Engineer: The target is the UPF0235 protein EUA63_04490 from Candidatus Saccharibacteria: MKISVHLKPNSRHREEVVVGDDGVLTVYIKAPAIEGRANAAAVKLLAKHFGVAPSKVKLVRGTSSKYKLFDIDRSD

The starting antibody Fv has heavy (HC) and light (LC) chains, each numbered sequentially: VH: QVQLVQSGAEVKKPGASVKVSCKASGYTEDYAIFHWVRQAPGQGLEWMGRIDEYSGDTKYAPRLQDRVTMTRDTSTSTVYMELSSLRSEDTAVYYCARNEFIMNLYWGQGTTVTVSS VL: DVVMTQSPLSLPVTLGQPASISCKSSQSVEDYYGDNKLNWFQQRPGQSPRRLIYEASTRASGVPDRFSGSGSGTDFTLKISRVEAEDVGVYYCMQTLQSPLTFGQGTRLEIK

The predicted pose of the binder on its target:
Amino acid sequence: MKISVHLKPNSRHREEVVVGDDGVLTVYIKAPAIEGRANAAAVKLLAKHFGVAPSKVKLVRGTSSKYKLFDIDRSD
Amino acid sequence: QVQLVQSGAEVKKPGASVKVSCKASGYTEDYAIFHWVRQAPGQGLEWMGRIDEYSGDTKYAPRLQDRVTMTRDTSTSTVYMELSSLRSEDTAVYYCARNEFIMNLYWGQGTTVTVSS
Amino acid sequence: DVVMTQSPLSLPVTLGQPASISCKSSQSVEDYYGDNKLNWFQQRPGQSPRRLIYEASTRASGVPDRFSGSGSGTDFTLKISRVEAEDVGVYYCMQTLQSPLTFGQGTRLEIK
Repeated sequence: MKISVHLKPNSRHREEVVVGDDGVLTVYIKAPAIEGRANAAAVKLLAKHFGVAPSKVKLVRGTSSKYKLFDIDRSD
Repeated sequence: QVQLVQSGAEVKKPGASVKVSCKASGYTEDYAIFHWVRQAPGQGLEWMGRIDEYSGDTKYAPRLQDRVTMTRDTSTSTVYMELSSLRSEDTAVYYCARNEFIMNLYWGQGTTVTVSS
Repeated sequence: DVVMTQSPLSLPVTLGQPASISCKSSQSVEDYYGDNKLNWFQQRPGQSPRRLIYEASTRASGVPDRFSGSGSGTDFTLKISRVEAEDVGVYYCMQTLQSPLTFGQGTRLEIK
């Protein structure tokens, strides 16, 4: 399953995945987006949201942008 | 490119039901929320509700919740909106809309439903 | 329900001149994170709507930069810096903070 998310770094609030009413997933992380830690934090949050292991969540595109495409492996 | 194709125009009598289909194609994202929005002649837009195509979860506008049902068929990438107990004020163009990528919202061509006695 | 009130409802404009549309909500449409869940849509004659602006001020893909949105909380504005003939249509604001999602009444933009 491929899905786009809006990644918002430097959150002053809790880290979470929020699903907007227009279908946009926003991923709030506290870490800045200048290191791989932002992407790693997003992977953990998305894995929790979709109920899969972190190894099932892979960044496909947008490693340097606020809009990221992930592949969520939910096969079974 | 993303396309949403809706079923054809319908003419109904008061008290009947109508079921409008919306088929999506050309998308790259599998996670989708479909909205249904209607527009009476010469009037503005009214949100009717939305369905999560993946889970089947729905939210309906409270004014319509007793009469509207949204369903999906994931095997054909099709969602449906059924409105029962039709009244003349339900005469409208009915639109479906689907997200693709973060900020793109694609709309169907609209389905005219006319309710007349 | 969050009531969205647009003004003006009818907006005749001379080609090449600016246009401004106001949208006011009955309560704040700012979420917990400070994001304004306010959208602007354009509906050209005989066409389906399209989104111009999301989160109050961010242009959707493919929308010309003569369109801009501003505002926060309960007060929002859509501006067109120089109106072109293709801008004729009806403009709607919409809040997406809470169900039911609600539109303004629409503003009809016409060339005079």

Analyst: Every structure and outcome here is a computed prediction, with no binding measurements behind it.

Engineer: The first step pairs HC N99Q with LC L101Y. Would you keep it or drop it?

Analyst: Drop it; predicted binding suffers badly. HC Asn99 grazes target Asp22 and Gly23, and LC Leu101 rests against target Asp21. With both enlarged, the antibody cannot be placed reliably. Crowding at this target loop is plausible, but neither change can be blamed alone.

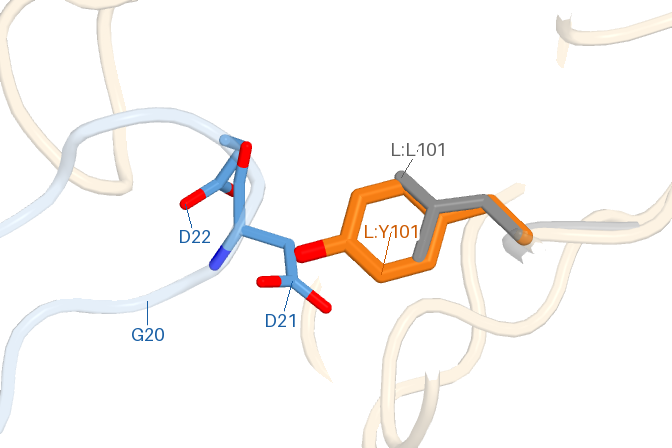
LC L101Y, overlaid on the earlier pose near target Gly20, Asp21 and Asp22, with the old side chain gray, the new one orange and target residues blue. Only one of the repeated predictions is pictured each time, with dashes for its possible hydrogen bonds; some don't hold up in repeat predictions, and the text doesn't count them.

Engineer: Does HC I102T disrupt association with the target?

Analyst: No, predicted association is about the same, so the starting design remains the running best. In CDR-H3, Ile102 lies against target Val5, His6, Val24 and Tyr67, whereas threonine makes no lasting contact. New contacts may compensate, including HC Phe101 against target Arg61 and Tyr67.

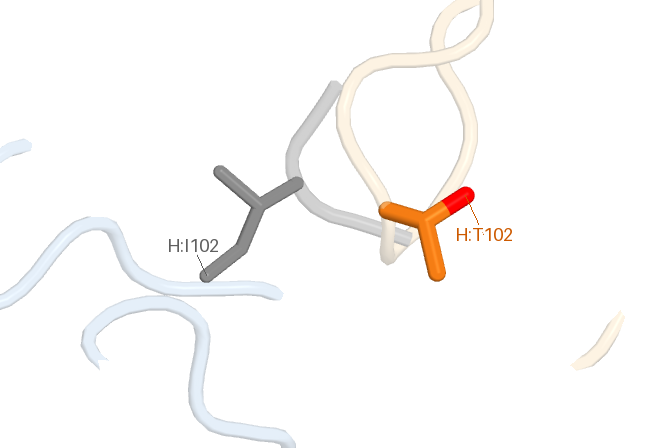
HC I102T, with no target residue near enough to draw.

Engineer: With HC E29L and LC Y33D, does the binder become less sticky?

Analyst: No, it is predicted to be about equally sticky, and the pair is set aside. HC Glu29 hydrogen-bonds to target Ser4, while leucine leans on target Lys2 instead. LC position 33 trades contacts with target His13, Arg14, Glu16 and Tyr28 for a salt bridge to target Lys8. The pose also shifts, making the effects hard to separate.

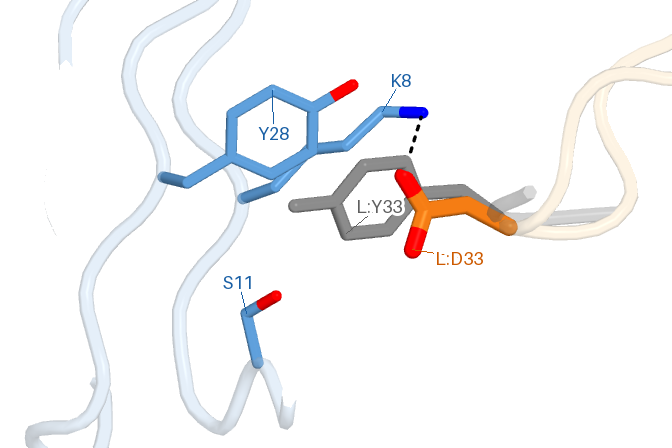
LC Y33D in the paired variant, with target Lys8, Ser11 and Tyr28.

Engineer: Would you keep or drop LC Y33D alone?

Analyst: Keep it; predicted binding improves, making this the running best. This CDR-L1 position again gives up tyrosine's packing and hydrogen bonds to pair with target Lys8, suggesting that a small acid suits the site better than a ring. Comparison with the previous step implies that HC E29L cancels the benefit, perhaps because leucine's side chain cannot hydrogen-bond to target Ser4.

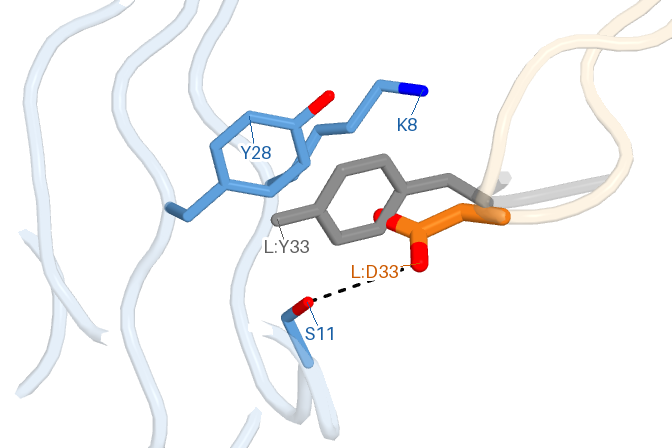
LC Y33D alone, with target Lys8, Ser11 and Tyr28.

Engineer: Does HC Y31I disrupt association?

Analyst: No, modelled association is essentially unaffected, and the running best stands. Both residues at this CDR-H1 position touch target Met1, so the ring seems dispensable here. Isoleucine adds a main-chain hydrogen bond with target Lys2, while LC Lys37 loses its bond to target His6.

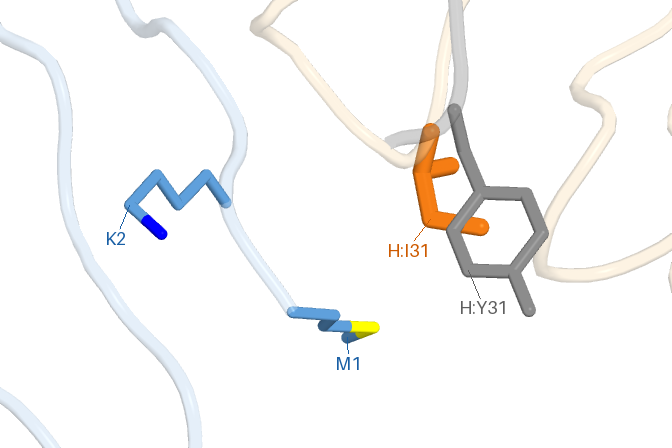
HC Y31I beside target Met1 and Lys2.

Engineer: Does HC F101T make the binder less sticky?

Analyst: Yes, it is predicted to be less sticky, so phenylalanine stays. Its ring reaches from CDR-H3 to target Arg61 and Leu69, while threonine meets only target Ser4. HC Glu29 also loses contacts with target Ile3 and Ser4. A small polar side chain probably cannot cover the nonpolar surface that the ring does.

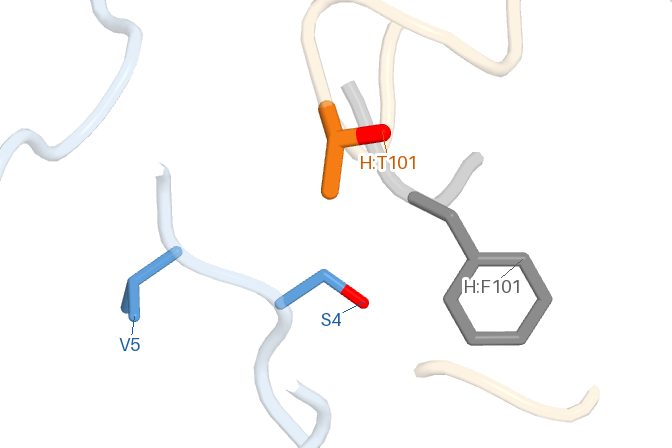
HC F101T beside target Ser4 and Val5.

Engineer: The next step combines HC I102P and LC Q98R. Keep or drop?

Analyst: Keep it; computed binding improves, and both changes enter the running best. Proline gives up isoleucine's contacts with target Ser4, Val5, His6, Val24 and Tyr67, but neighbouring HC Phe101 gains target Ser4 and Lys68. LC position 98 only brushes target Asp21 before and after, and LC Asp33 loses its salt bridge. Proline may stiffen CDR-H3, or arginine may complement the acidic target loop, but the contacts don't settle which matters.

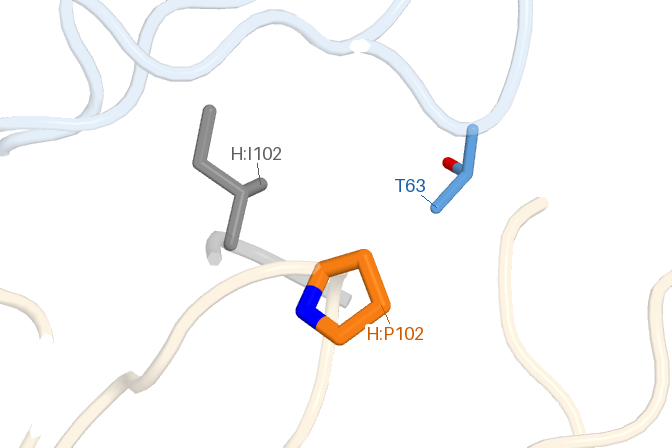
HC I102P with target Thr63.

Engineer: Does HC I33W disrupt association?

Analyst: No, predicted association holds level, and isoleucine stays. This CDR-H1 residue sits against target Gly23. Tryptophan keeps that contact, reaches target Val24 and hydrogen-bonds to the backbone of target Asp22. There appears to be room for the ring, though its extra contacts bring no clear benefit.

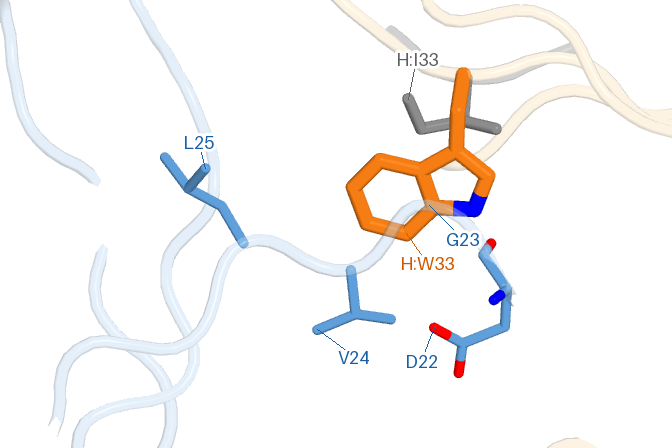
HC I33W with target Asp22, Gly23, Val24 and Leu25.

Engineer: With HC R50G, is the binder less sticky?

Analyst: Yes, far less sticky in the prediction, so the change is dropped. Arg50 in CDR-H2 hydrogen-bonds to the backbone of target Gly20 and Asp21 and lies along target Asp22 and Gly23. Glycine has no side chain to replace any of this, and HC Lys59 also leaves target Asp21. The arginine looks like an anchor for this loop.

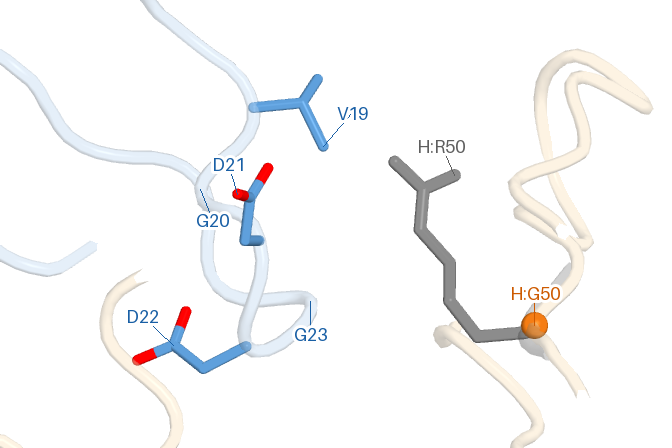
HC R50G beside target Val19 through Gly23.

Engineer: Would you keep or drop HC R50K?

Analyst: Drop it; predicted binding suffers. Lysine retains the bond to the backbone of target Gly20 and forms a salt bridge with target Asp21, but loses arginine's other backbone bond and its packing. Positive charge alone seems insufficient. Arginine's broad, flat tip probably fits the loop's carbonyl groups better.

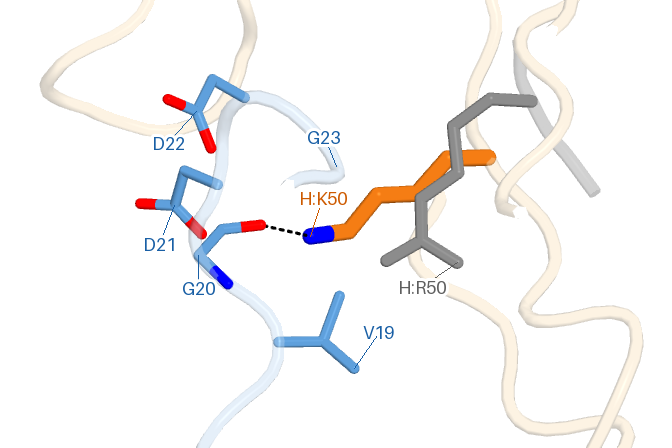
HC R50K beside target Val19 through Gly23.

Engineer: Does LC D33Y, which restores the starting residue, disrupt association?

Analyst: Yes, modelled association weakens, so aspartate stays. In the running best it touches target Lys8 and hydrogen-bonds to target Ser11. Tyrosine lies against target Lys8 and Tyr28 without that bond, and LC Lys37 ends up near the similarly charged target Lys8. Removing the acid probably worsens the local charge balance.

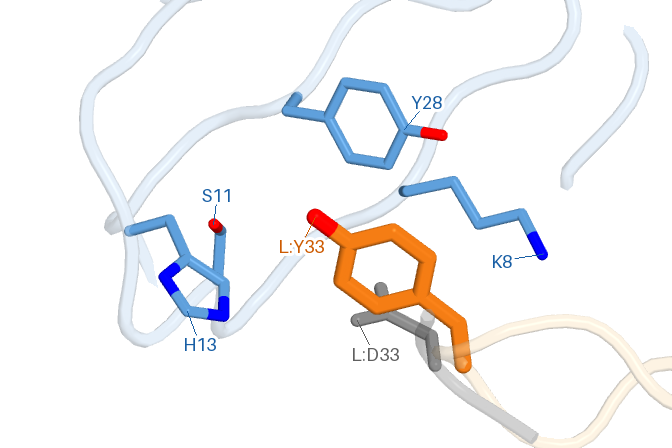
LC D33Y with target Lys8, Ser11, His13 and Tyr28.

Engineer: Does the binder become less sticky with HC R50N?

Analyst: Yes, it is expected to be less sticky, and arginine is retained. Asparagine bonds to the backbone of target Asp21, but misses target Gly20 and the packing along target Asp22 and Gly23. Like lysine, it appears to do only part of arginine's job.

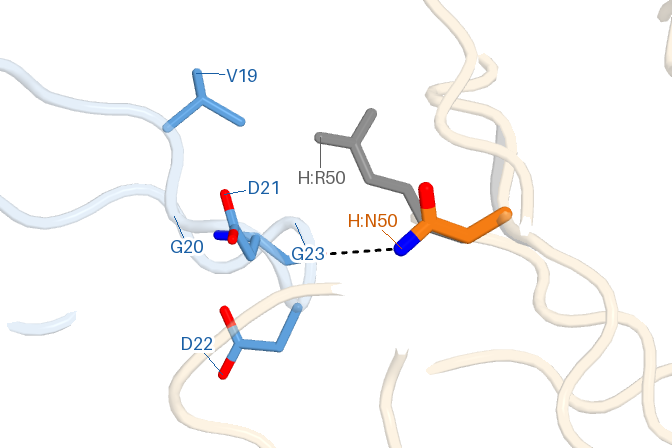
HC R50N beside target Val19 through Gly23.

Engineer: Is HC D52I one to keep or drop?

Analyst: Keep it; predicted binding improves, giving a new running best. Asp52 in CDR-H2 has no stable target contact, whereas isoleucine settles against target Gly23. HC Tyr31 also leaves target Met1 to touch target Ile3 and bond to the backbone of target Lys2 and Gly23. A nonpolar side chain may cover the exposed glycine well, and removing a negative charge near the acidic loop may also help.

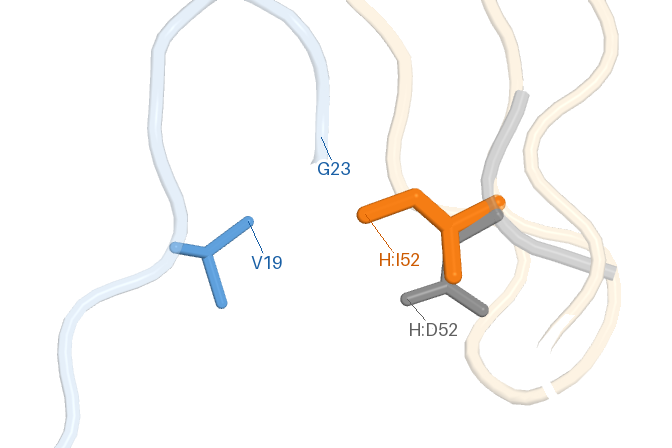
HC D52I with target Val19 and Gly23.

Engineer: Does HC Y54D disrupt association?

Analyst: No, computed association is much the same, so the running best keeps tyrosine. That CDR-H2 ring contacts target Met1, Phe50 and Arg74, with a hydrogen bond to the last. Aspartate offers only a salt bridge to target Arg74, which apparently offsets the lost packing.

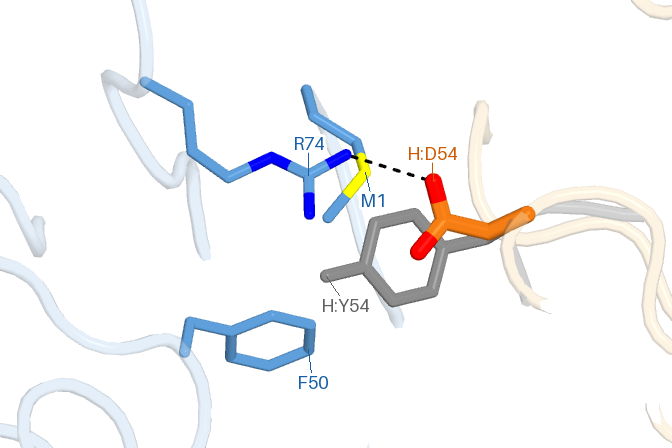
HC Y54D with target Met1, Phe50 and Arg74.

Engineer: With HC E29L and LC D33H together, is the binder less sticky?

Analyst: Yes, it is predicted to be less sticky, and neither change is kept. Leucine swaps glutamate's hydrogen bonds to target Ser4 for contact with target Lys2. Histidine preserves the bond to target Ser11 but lacks the salt bridge to target Lys8, which aspartate has regained in the running best. HC Phe101 also moves off target Arg61, Lys68 and Leu69. Earlier steps suggest that both acids matter, though this one cannot divide the blame.

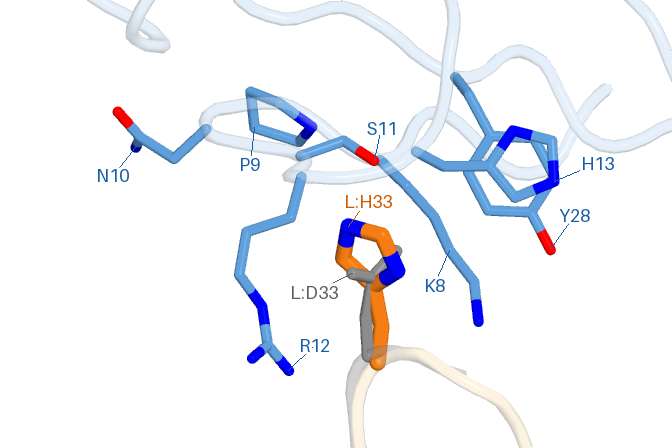
LC D33H with target Lys8 through His13, and Tyr28.

Engineer: Would you keep or drop LC D31E with LC T96S?

Analyst: Either way; predicted binding hardly shifts, so the running best stands. Both acids at LC position 31 form a salt bridge with target Lys8, and serine in CDR-L3 rests on target Asp22, which threonine only skims. LC Tyr32 gains contacts with target Lys8 and Tyr28 while LC Asp33 loses hold of that lysine, which looks like an even exchange.

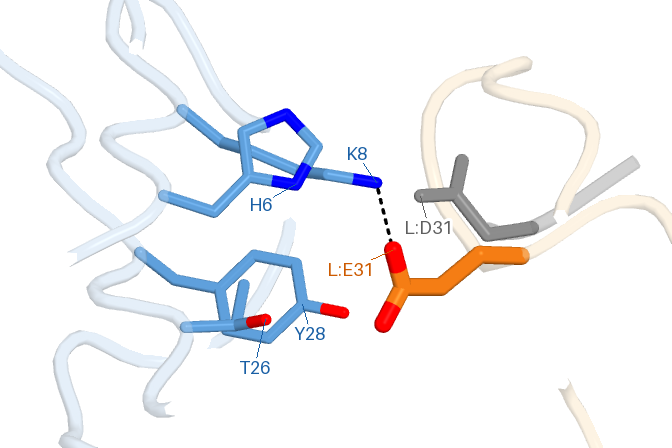
LC D31E with target His6, Lys8, Thr26 and Tyr28.

Engineer: Which design is best overall?

Analyst: The one carrying HC D52I, HC I102P, LC Y33D and LC Q98R, which is predicted to bind far better than the start, with a confidently modelled interface. Its sequence is: VH: QVQLVQSGAEVKKPGASVKVSCKASGYTEDYAIFHWVRQAPGQGLEWMGRIIEYSGDTKYAPRLQDRVTMTRDTSTSTVYMELSSLRSEDTAVYYCARNEFPMNLYWGQGTTVTVSS VL: DVVMTQSPLSLPVTLGQPASISCKSSQSVEDYDGDNKLNWFQQRPGQSPRRLIYEASTRASGVPDRFSGSGSGTDFTLKISRVEAEDVGVYYCMQTLRSPLTFGQGTRLEIK

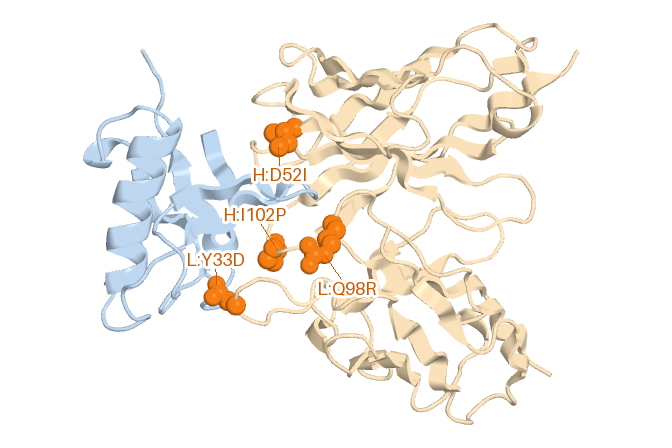
The final complex, with the target pale blue, the binder pale orange and side chains that differ from the start as orange spheres.

Engineer: What does this target want from a binder?

Analyst: The predictions favor a close hold on the target loop from Gly20 to Gly23, with HC Arg50 bonding to its backbone and nonpolar HC Ile52 covering the glycine. They also favor acids around target Lys8, where LC Asp33 joins LC Asp31 and Asp35. Along the target's first strand, they prefer HC Glu29 as a hydrogen-bonding partner for target Ser4, beside main-chain bonds from HC Asp30 and Tyr31. A large ring at HC position 101 suits the surface around target Arg61 and Leu69.

HC Pro102 and LC Arg98 are supported only as a pair, while HC positions 31, 33 and 54 tolerate the alternatives tried. The predictions argue against replacing HC Arg50, even with lysine, shrinking HC Phe101 to threonine, removing the acids at HC position 29 or LC position 33, and enlarging HC Asn99 and LC Leu101 together.